The patch of target covered here is mostly helical and has two characters. Greasy leucine, alanine and proline side chains form a shallow floor, and acidic glutamates and aspartates stand among and beside them. A binder has to satisfy both. The target is a YCII-related domain-containing protein from an Actinomycetes bacterium, and the binder is a nanobody, a single antibody domain that makes contact mainly through its CDR loops. Every structure and outcome below is computed, and no assay has tested any of them.

Target sequence: MVVTVVLGTYTAPEADVVAGLPAHLVFLEELLADGRLLTGGRNVPGDGSVLVLHGVEPNDALAVLAPDPYVTSGVVRYEVAGAFLPGMLAPGLAEVLGDAS

Starting nanobody sequence: QVQLVESGGGLVQPGGSLRLSCAASGSNVGDNTMGWYRQAPGKQRELVAHIFSTGSIRYADSVKGRFTISRDNAKNTVYLQMNSLKPEDTAVYYCNEKRFVRGGPDGGIIRMYSSWGQGTQVTVSS

Predicted complex (target, then binder):
Amino acid sequence: MVVTVVLGTYTAPEADVVAGLPAHLVFLEELLADGRLLTGGRNVPGDGSVLVLHGVEPNDALAVLAPDPYVTSGVVRYEVAGAFLPGMLAPGLAEVLGDAS
Amino acid sequence: QVQLVESGGGLVQPGGSLRLSCAASGSNVGDNTMGWYRQAPGKQRELVAHIFSTGSIRYADSVKGRFTISRDNAKNTVYLQMNSLKPEDTAVYYCNEKRFVRGGPDGGIIRMYSSWGQGTQVTVSS
């Protein structure tokens, strides 16, 4: 299954990011539940985020993320950074990537 | 402690219908992501349907238009109505609850926990 890396850039003030976070997390929980989201978080500078998608082709990634309340309210802009087929796995990741269904 | 108890499985002919129930205790089905999964012999467990706390629903492509997930919050029960059953629907069906716990300095860390029922057998055979 493909892994697609998506970068988010906040396009609104921090107050709006904080205010929108609960609804954004509900959206992410839905993706976590069905295995389309593997992991994510705030980027190191704190001005955006990183999402790691599984089983979502790079050309479909933005469509999958379009319903995100952060996107619909203008808080974040997403762009695909790249995609790969997992070939090198640390211990334990084979189960996660093979058992994502 | 969360407990999920499935019922309603059985033997049915192709084209038939069954309604599965999942009675939950120790949690509220309306507050969590509830789902049905199935596992046929020799195959991986696969998602059949989710109903999210928001009321949004997602189905596996193989069951769209034939299966319907629903919940009754007053009875703390989730249902799977299975119509137009096919032999390939033969599997053990499991109820699943996913709970999310938010934490970390800004509430941005999400941990997901699953609870599973013991399963109910559905056999579609002529």
């Amino acid at each position: 299954m493909v892994v697609t890396v998506v970068l988010g850039t906040y396009t609104a003030p921090e107050a709006d990011v904080v205010a929108g976070l609960p609804a954004h997390l509900v959206f992410l929980e839905e993706l976590l539940a069905d295995g389309r989201l593997l992991t994510g978080g705030r980027n190191v500078p704190g001005d955006g985020s990183v999402l790691v998608l599984h089983g979502v082709e790079p050309n479909d990634a933005l469509a999958v993320l379009a319903p995100d309340p952060y996107v619909t309210s203008g808080v974040v802009r997403y762009e695909v950074a790249g995609a790969f087929l997992p070939g090198m796995l640390a211990p334990g990741l084979a189960e996660v990537l093979g058992d994502a269904s | 402690q969360v407990q999920l108890v499935e019922s309603g499985g059985g033997l049915v002919q192709p084209g038939g219908s069954l309604r599965l129930s999942c009675a939950a205790s120790g949690s509220n089905v309306g507050d969590n992501t509830m789902g049905w999964y199935r596992q046929a012999p020799g195959k991986q467990r696969e998602l059949v349907a989710h109903i999210f706390s928001t009321g949004s629903i997602r189905y596996a492509d193989s069951v769209k238009g034939r299966f319907t997930i629903s919940r009754d919050n007053a009875k703390n029960t989730v249902y799977l109505q299975m119509n137009s059953l096919k032999p390939e629907d033969t599997a053990v069906y499991y109820c699943n609850e996913k709970r999310f716990v938010r934490g970390g300095p800004d509430g941005g860390i999400i941990r997901m926990y699953s609870s599973w029922g013991q399963g109910t057998q559905v056999t579609v055979s002529s």

Residues are numbered sequentially along each chain. On the target, the patch centres on Leu25, Glu29, Glu30, Leu32, Ala33 and Asp34, with Arg36 at its edge. On the binder, CDR2 supplies His50, Phe52, Thr54 and Arg58, which sit over Glu30, Ala33, Asp34 and Arg36. CDR3 supplies Lys98, Phe100, Arg102, Ile110 and Met112, which cover the greasier ground and reach Glu29. The starting design is the first baseline, and mutations are carried forward only when predicted binding improves.

## Trial 1: Arg58Trp

What happens if a charged CDR2 residue becomes a large aromatic one? The binder's Arg58 forms a salt bridge with the target's Asp34 and packs against Asp34 and Arg36, although its positive charge lies close to that of Arg36.

Prediction: the mutation is strongly deleterious, and the baseline stays as it is. The model places Trp58 without confidence, so its new contacts can't be read. A likely reason is that tryptophan has no charge with which to answer Asp34.

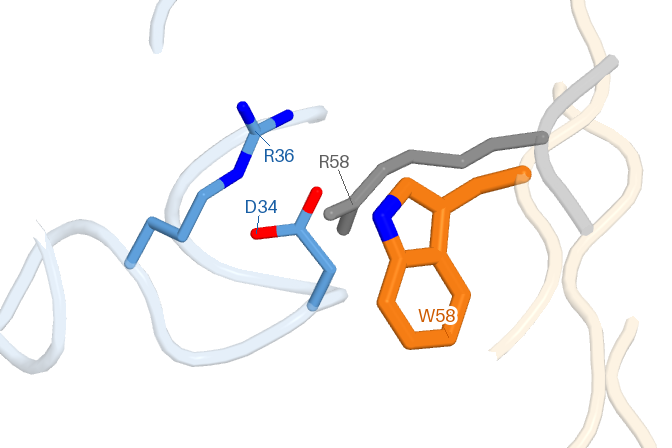
Arg58Trp beside target residues Asp34 and Arg36, with the old side chain in gray, the new one in orange and the target in blue. Only one of the repeated predictions is pictured each time, with dashes for its possible hydrogen bonds; some don't hold up in repeat predictions, and the text doesn't count them.

## Trial 2: Phe100His and Asp106Glu

Can CDR3 trade an aromatic ring for a more polar one, while a nearby acid grows slightly longer? The binder's Phe100 packs on the target's Glu29, Leu32 and Ala33. Asp106 only grazes Leu21 and Arg42.

Prediction: the pair is expected to reduce affinity severely, and neither mutation is kept. Neither new side chain has a reliable position. Histidine's greater polarity may suit Leu32 and Ala33 poorly, but this trial can't separate the two changes.

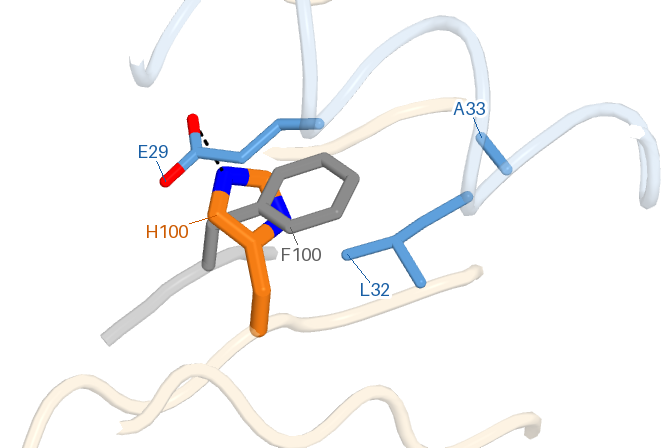
Phe100His beside target residues Glu29, Leu32 and Ala33.

## Trial 3: His50Tyr and Arg58Ser

Could a bigger ring at position 50 make up for a small, neutral residue at position 58? Both lie in CDR2. His50 packs on the target's Ala33 and Asp34, and Arg58 holds its salt bridge with Asp34.

Prediction: binding is weaker, and the baseline is unchanged. The model is unsure of both new side chains. Serine can't replace arginine's charge opposite Asp34, which may explain part of the loss; the share due to Tyr50 is unknown.

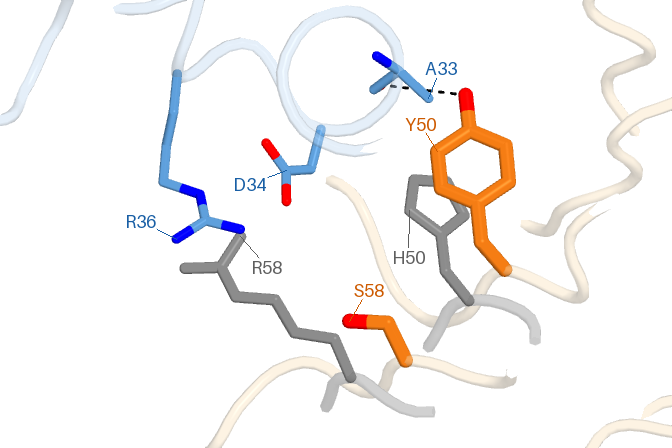
His50Tyr and Arg58Ser beside target residues Ala33, Asp34 and Arg36.

## Trial 4: Phe52Leu

Does position 52 need a ring, or will any greasy side chain do? In CDR2, the binder's Phe52 lies against the target's Glu30.

Prediction: the mutation is deleterious, and Phe52 stays. Leu52 still packs on Glu30, but the neighbouring Thr54 loses its hydrogen bond to that same glutamate. The smaller, non-aromatic side chain may support this corner of the interface less well.

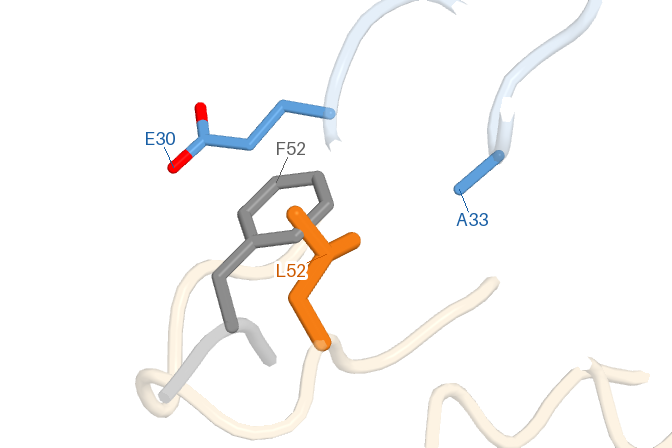
Phe52Leu beside target residues Glu30 and Ala33.

## Trial 5: His50Met

What does a flexible, greasy side chain do in place of His50, which packs on the target's Ala33 and Asp34 from CDR2?

Prediction: the mutation is beneficial, and Met50 joins the baseline. It touches the same two target residues, and the binder's Phe52 now also reaches Ala33. Methionine's less polar character probably suits the alanine better.

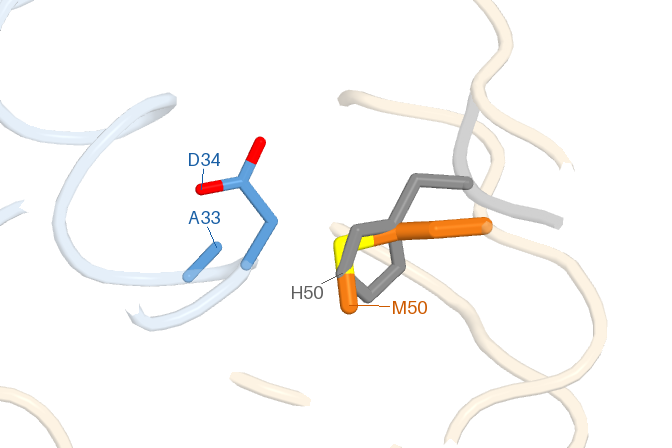
His50Met beside target residues Ala33 and Asp34.

## Trial 6: Ser56Arg and Ile110Val

Can CDR2 gain a charge while CDR3 gives up a little bulk? The binder's Ser56 makes only slight contact with the target's Glu30. Ile110 packs on Leu25, Glu29 and Leu32.

Prediction: the pair is expected to enhance affinity, and both mutations enter the baseline. Arg56 forms a salt bridge with Glu30, while Val110 keeps Leu25 and Glu29 but no longer packs on Leu32. The new pairing of opposite charges is the likelier source of the gain, though the two changes are never tested apart.

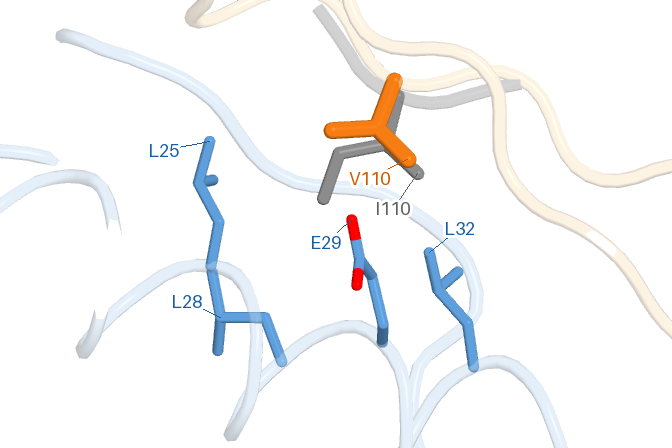
Ile110Val beside target residues Leu25, Leu28, Glu29 and Leu32.

## Trial 7: Ile109Tyr

Does a large aromatic residue next door to Val110 find anything to hold? The binder's Ile109, in CDR3, has no lasting contact with the target.

Prediction: the mutation is roughly neutral, so the baseline keeps Ile109. Tyr109 makes no lasting contact either, which fits a side chain that plays no direct part in the interface.

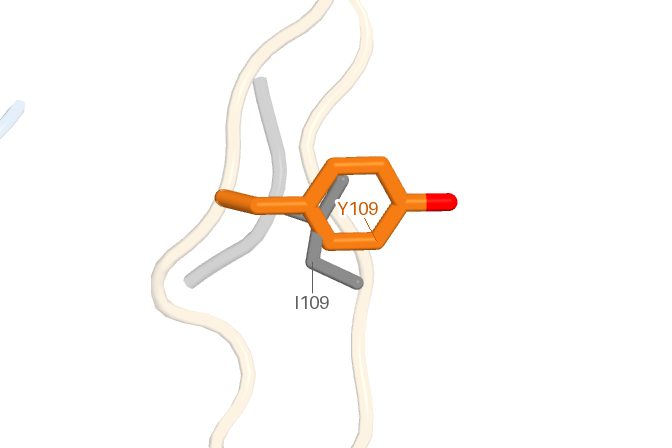
Ile109Tyr, with no target residue close enough to be drawn.

## Trial 8: Met50His and Phe52Leu

How does CDR2 fare with histidine back at position 50 and leucine at position 52? In the baseline, Met50 packs on the target's Ala33 and Asp34, and Phe52 on Glu30.

Prediction: together they impair binding badly, and both are dropped. His50 keeps Asp34 but not Ala33. Leu52 still meets Glu30, yet the hydrogen bond from Thr54 to Glu30 disappears again. The loss of greasy contact with Ala33 may contribute, alongside the loss of the ring at position 52.

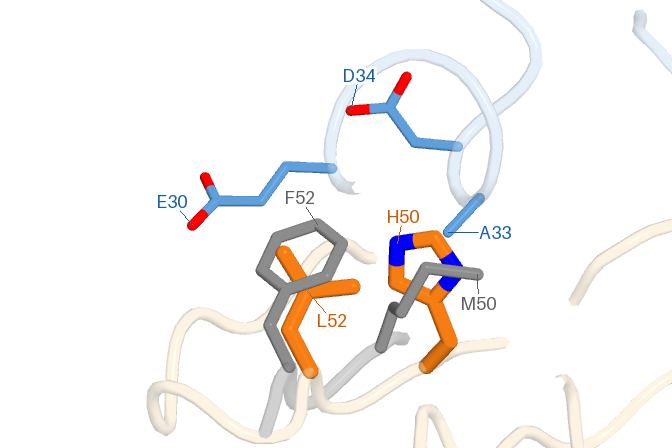
Met50His and Phe52Leu beside target residues Glu30, Ala33 and Asp34.

## Trial 9: Phe52Tyr and Gly103Ser

What if the ring at position 52 stays but gains a hydroxyl group, while a CDR3 glycine becomes serine? The binder's Phe52 packs on the target's Glu30, and Gly103 has no steady contact with the target.

Prediction: the design is expected to bind more tightly, and both mutations are carried forward. Tyr52 packs on Glu30 and Asp34 and hydrogen-bonds to Asp34. Ser103 still touches nothing on the target. Tyrosine's added polar group is the more plausible cause, but a contribution from Ser103 can't be excluded.

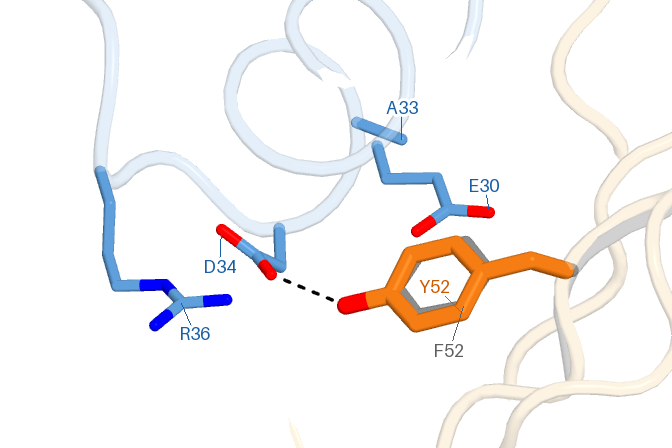
Phe52Tyr beside target residues Glu30, Ala33, Asp34 and Arg36.

## Trial 10: Tyr52Asp and Asp106Leu

Can position 52 carry an acid while position 106 turns greasy? The binder's Tyr52 packs on the target's Glu30 and Asp34 and hydrogen-bonds to Asp34. Asp106, in CDR3, lightly touches Val18 and Leu21.

Prediction: binding is much weaker, and the baseline holds. Leu106 does pack on Val18, but Asp52 brings a negative charge close to Glu30, a probable source of repulsion. Contacts elsewhere fade too, including the hydrogen bonds that Thr54 makes to Glu30 and Arg102 makes to the backbone of Pro22.

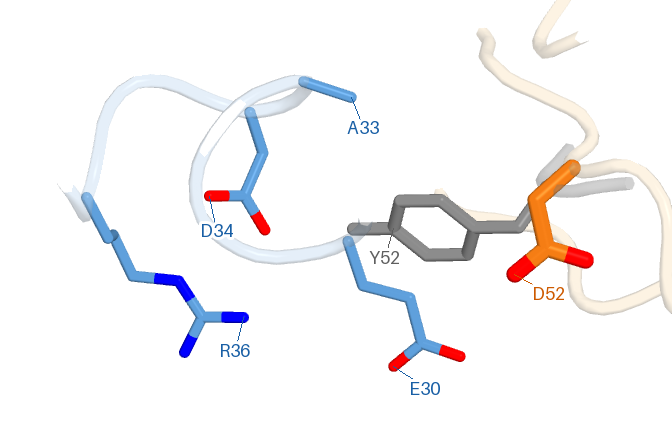
Tyr52Asp beside target residues Glu30, Ala33, Asp34 and Arg36.

## Trial 11: Phe100His

What does histidine do at position 100 when it is the only change? The binder's Phe100 still packs on the target's Glu29, Leu32 and Ala33.

Prediction: the mutation is deleterious by itself, and Phe100 remains. His100 packs on Glu29 and hydrogen-bonds to its backbone, but contact with Leu32 and Ala33 is gone. The polar gain apparently doesn't repay the lost greasy contact.

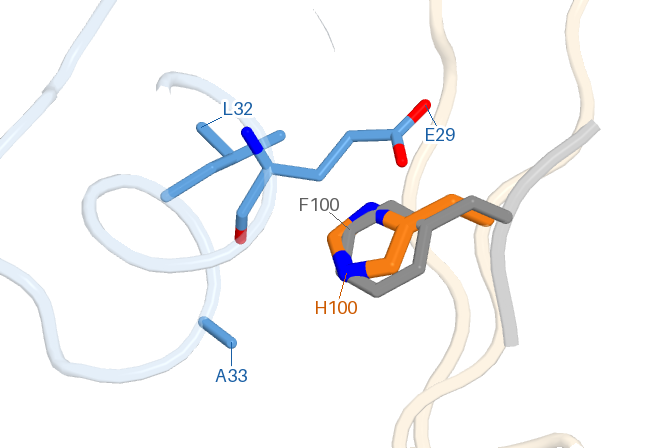
Phe100His beside target residues Glu29, Leu32 and Ala33.

## Trial 12: Met50His and Val110Ile

Would the binder do better with both of these positions returned to their starting residues? Met50 packs on the target's Ala33 and Asp34, and Val110 on Leu25 and Glu29.

Prediction: the reversal impairs binding, so Met50 and Val110 stay. The contacts look mixed: His50 adds a hydrogen bond to Asp34 and Ile110 regains Leu32, but Arg58 no longer packs on Asp34 and Arg102 loses its hydrogen bond to the backbone of Pro22. They don't clearly explain the result.

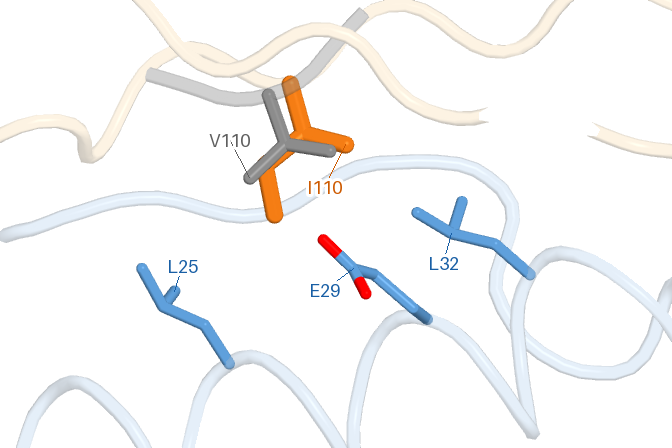
Val110Ile beside target residues Leu25, Glu29 and Leu32.

## Trial 13: Tyr52Lys and Phe100Leu

Can a positive charge replace one ring while leucine replaces another? The binder's Tyr52 contacts the target's Glu30 and Asp34, and Phe100 covers Glu29, Leu32 and Ala33.

Prediction: the pair is severely deleterious, and both rings stay. Neither new side chain is placed with confidence. Both mutations remove an aromatic group, which may be the shared weakness, though their effects can't be divided.

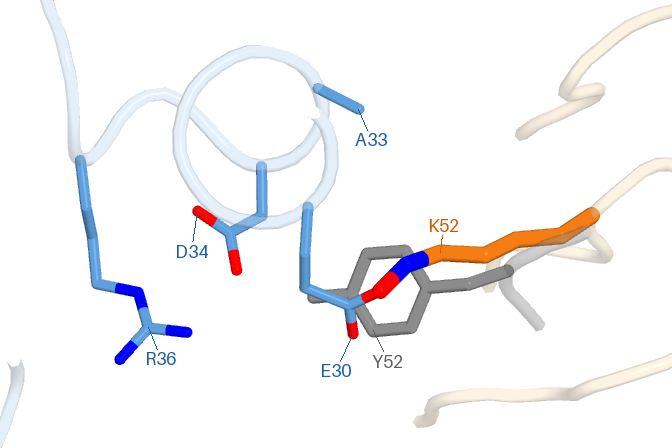
Tyr52Lys beside target residues Glu30, Ala33, Asp34 and Arg36.

## Trial 14: Met50His and Tyr52Asn

Is a small polar side chain enough at position 52, with histidine beside it at position 50? Met50 packs on the target's Ala33 and Asp34, while Tyr52 packs on Glu30 and Asp34 and hydrogen-bonds to the latter.

Prediction: affinity is expected to fall sharply, and the baseline is unchanged. His50 keeps both of its neighbours, but Asn52 merely brushes Val26 and Glu30, and Thr54 loses its bond to Glu30. Asparagine is probably too small to do tyrosine's work.

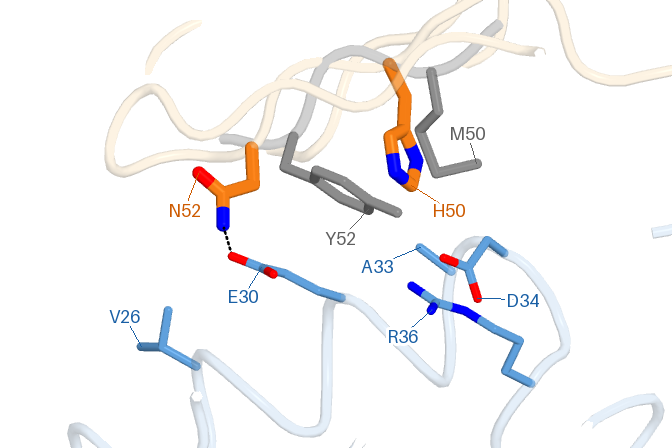
Tyr52Asn and Met50His beside target residues Val26, Glu30, Ala33, Asp34 and Arg36.

## Trial 15: Tyr52Arg and Arg102Tyr

What if an arginine and a tyrosine stand in for each other across the two loops? The binder's Tyr52 contacts Glu30 and Asp34. Arg102, in CDR3, forms a salt bridge with the target's Glu29, packs on Leu25 and hydrogen-bonds to the backbone of Pro22.

Prediction: binding is far weaker, and neither mutation is kept. Arg52 holds on to Glu30 but loses Asp34. Tyr102 packs on Leu25 and Glu29 and hydrogen-bonds to Glu29, but being neutral it can't restore the salt bridge, one likely part of the loss.

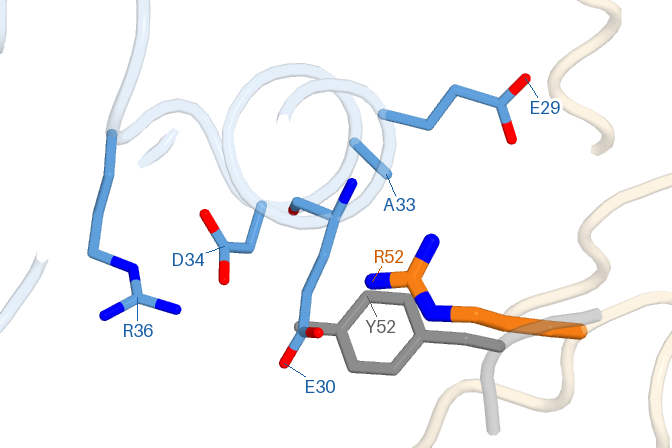
Tyr52Arg beside target residues Glu29, Glu30, Ala33, Asp34 and Arg36.

## Trial 16: Thr54Phe

Can greasy bulk replace a small polar residue in CDR2? The binder's Thr54 hydrogen-bonds to the target's Glu30.

Prediction: the mutation is deleterious, and Thr54 stays. Phe54 packs on Val26 instead, but its side chain can't form the lost hydrogen bond, a reasonable explanation for the drop.

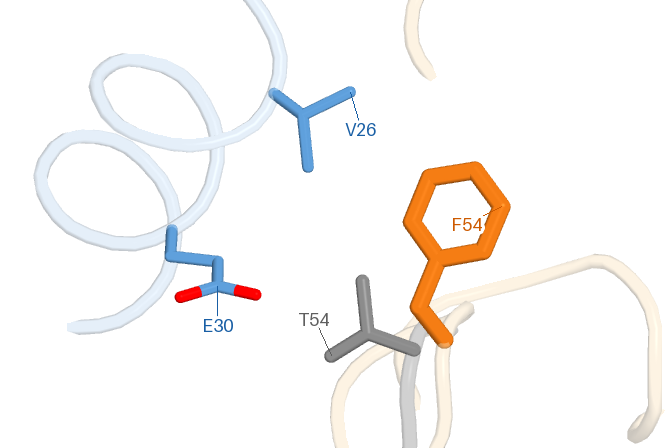
Thr54Phe beside target residues Val26 and Glu30.

## Trial 17: Met50His and Met112Ala

How much do two methionines matter? Met50 packs on the target's Ala33 and Asp34, and Met112, in CDR3, on Leu32 and Ala33.

Prediction: the double mutation weakens binding, and the baseline keeps both methionines. His50 retains its packing and adds a hydrogen bond to Asp34, whereas Ala112 has no steady contact. Alanine is probably too short to cover Leu32, though the trial doesn't isolate it.

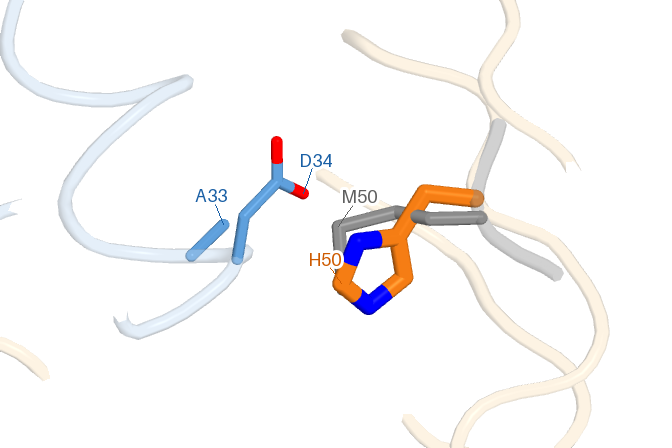
Met50His beside target residues Ala33 and Asp34.

## The final design

The best design is the baseline left standing after Trial 9. It carries His50Met, Phe52Tyr, Ser56Arg, Gly103Ser and Ile110Val, and is predicted to bind much more tightly than the starting nanobody.

Final nanobody sequence: QVQLVESGGGLVQPGGSLRLSCAASGSNVGDNTMGWYRQAPGKQRELVAMIYSTGRIRYADSVKGRFTISRDNAKNTVYLQMNSLKPEDTAVYYCNEKRFVRSGPDGGIVRMYSSWGQGTQVTVSS

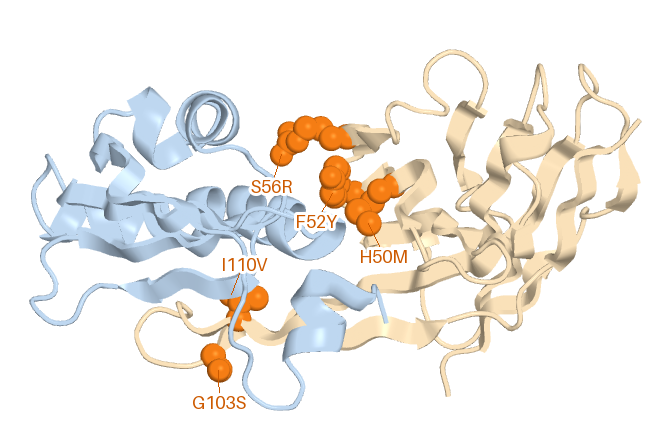
The whole final complex, with the target in pale blue, the binder in pale orange and the side chains that differ from the start as orange spheres.

## What this target wants from a binder

The predictions favor a binder that meets the acidic residues with positive or hydrogen-bonding side chains and covers the greasy ground between them. In CDR2, position 52 appears to need an aromatic ring: leucine is worse than phenylalanine, and aspartate, lysine, asparagine and arginine all do badly in place of tyrosine, though always alongside another change. Tyrosine looks best, with its hydrogen bond to Asp34. Position 50 favors methionine over histidine, even where histidine gains a hydrogen bond.

Arginine suits position 58, opposite Asp34, and probably position 56, opposite Glu30. Threonine at position 54 is worth keeping for its bond to Glu30. In CDR3, phenylalanine at position 100 covers Leu32 and Ala33 in a way histidine doesn't, and arginine at position 102 pairs with Glu29. Methionine at position 112 seems useful, and the choice between valine and isoleucine at position 110 remains open.

What to avoid is a negative charge near Glu30, the loss of an arginine that faces an acid, and small or polar replacements for side chains that cover Leu32 and Ala33. A new contact doesn't guarantee a better design: several mutations gain one and are still predicted to bind more weakly.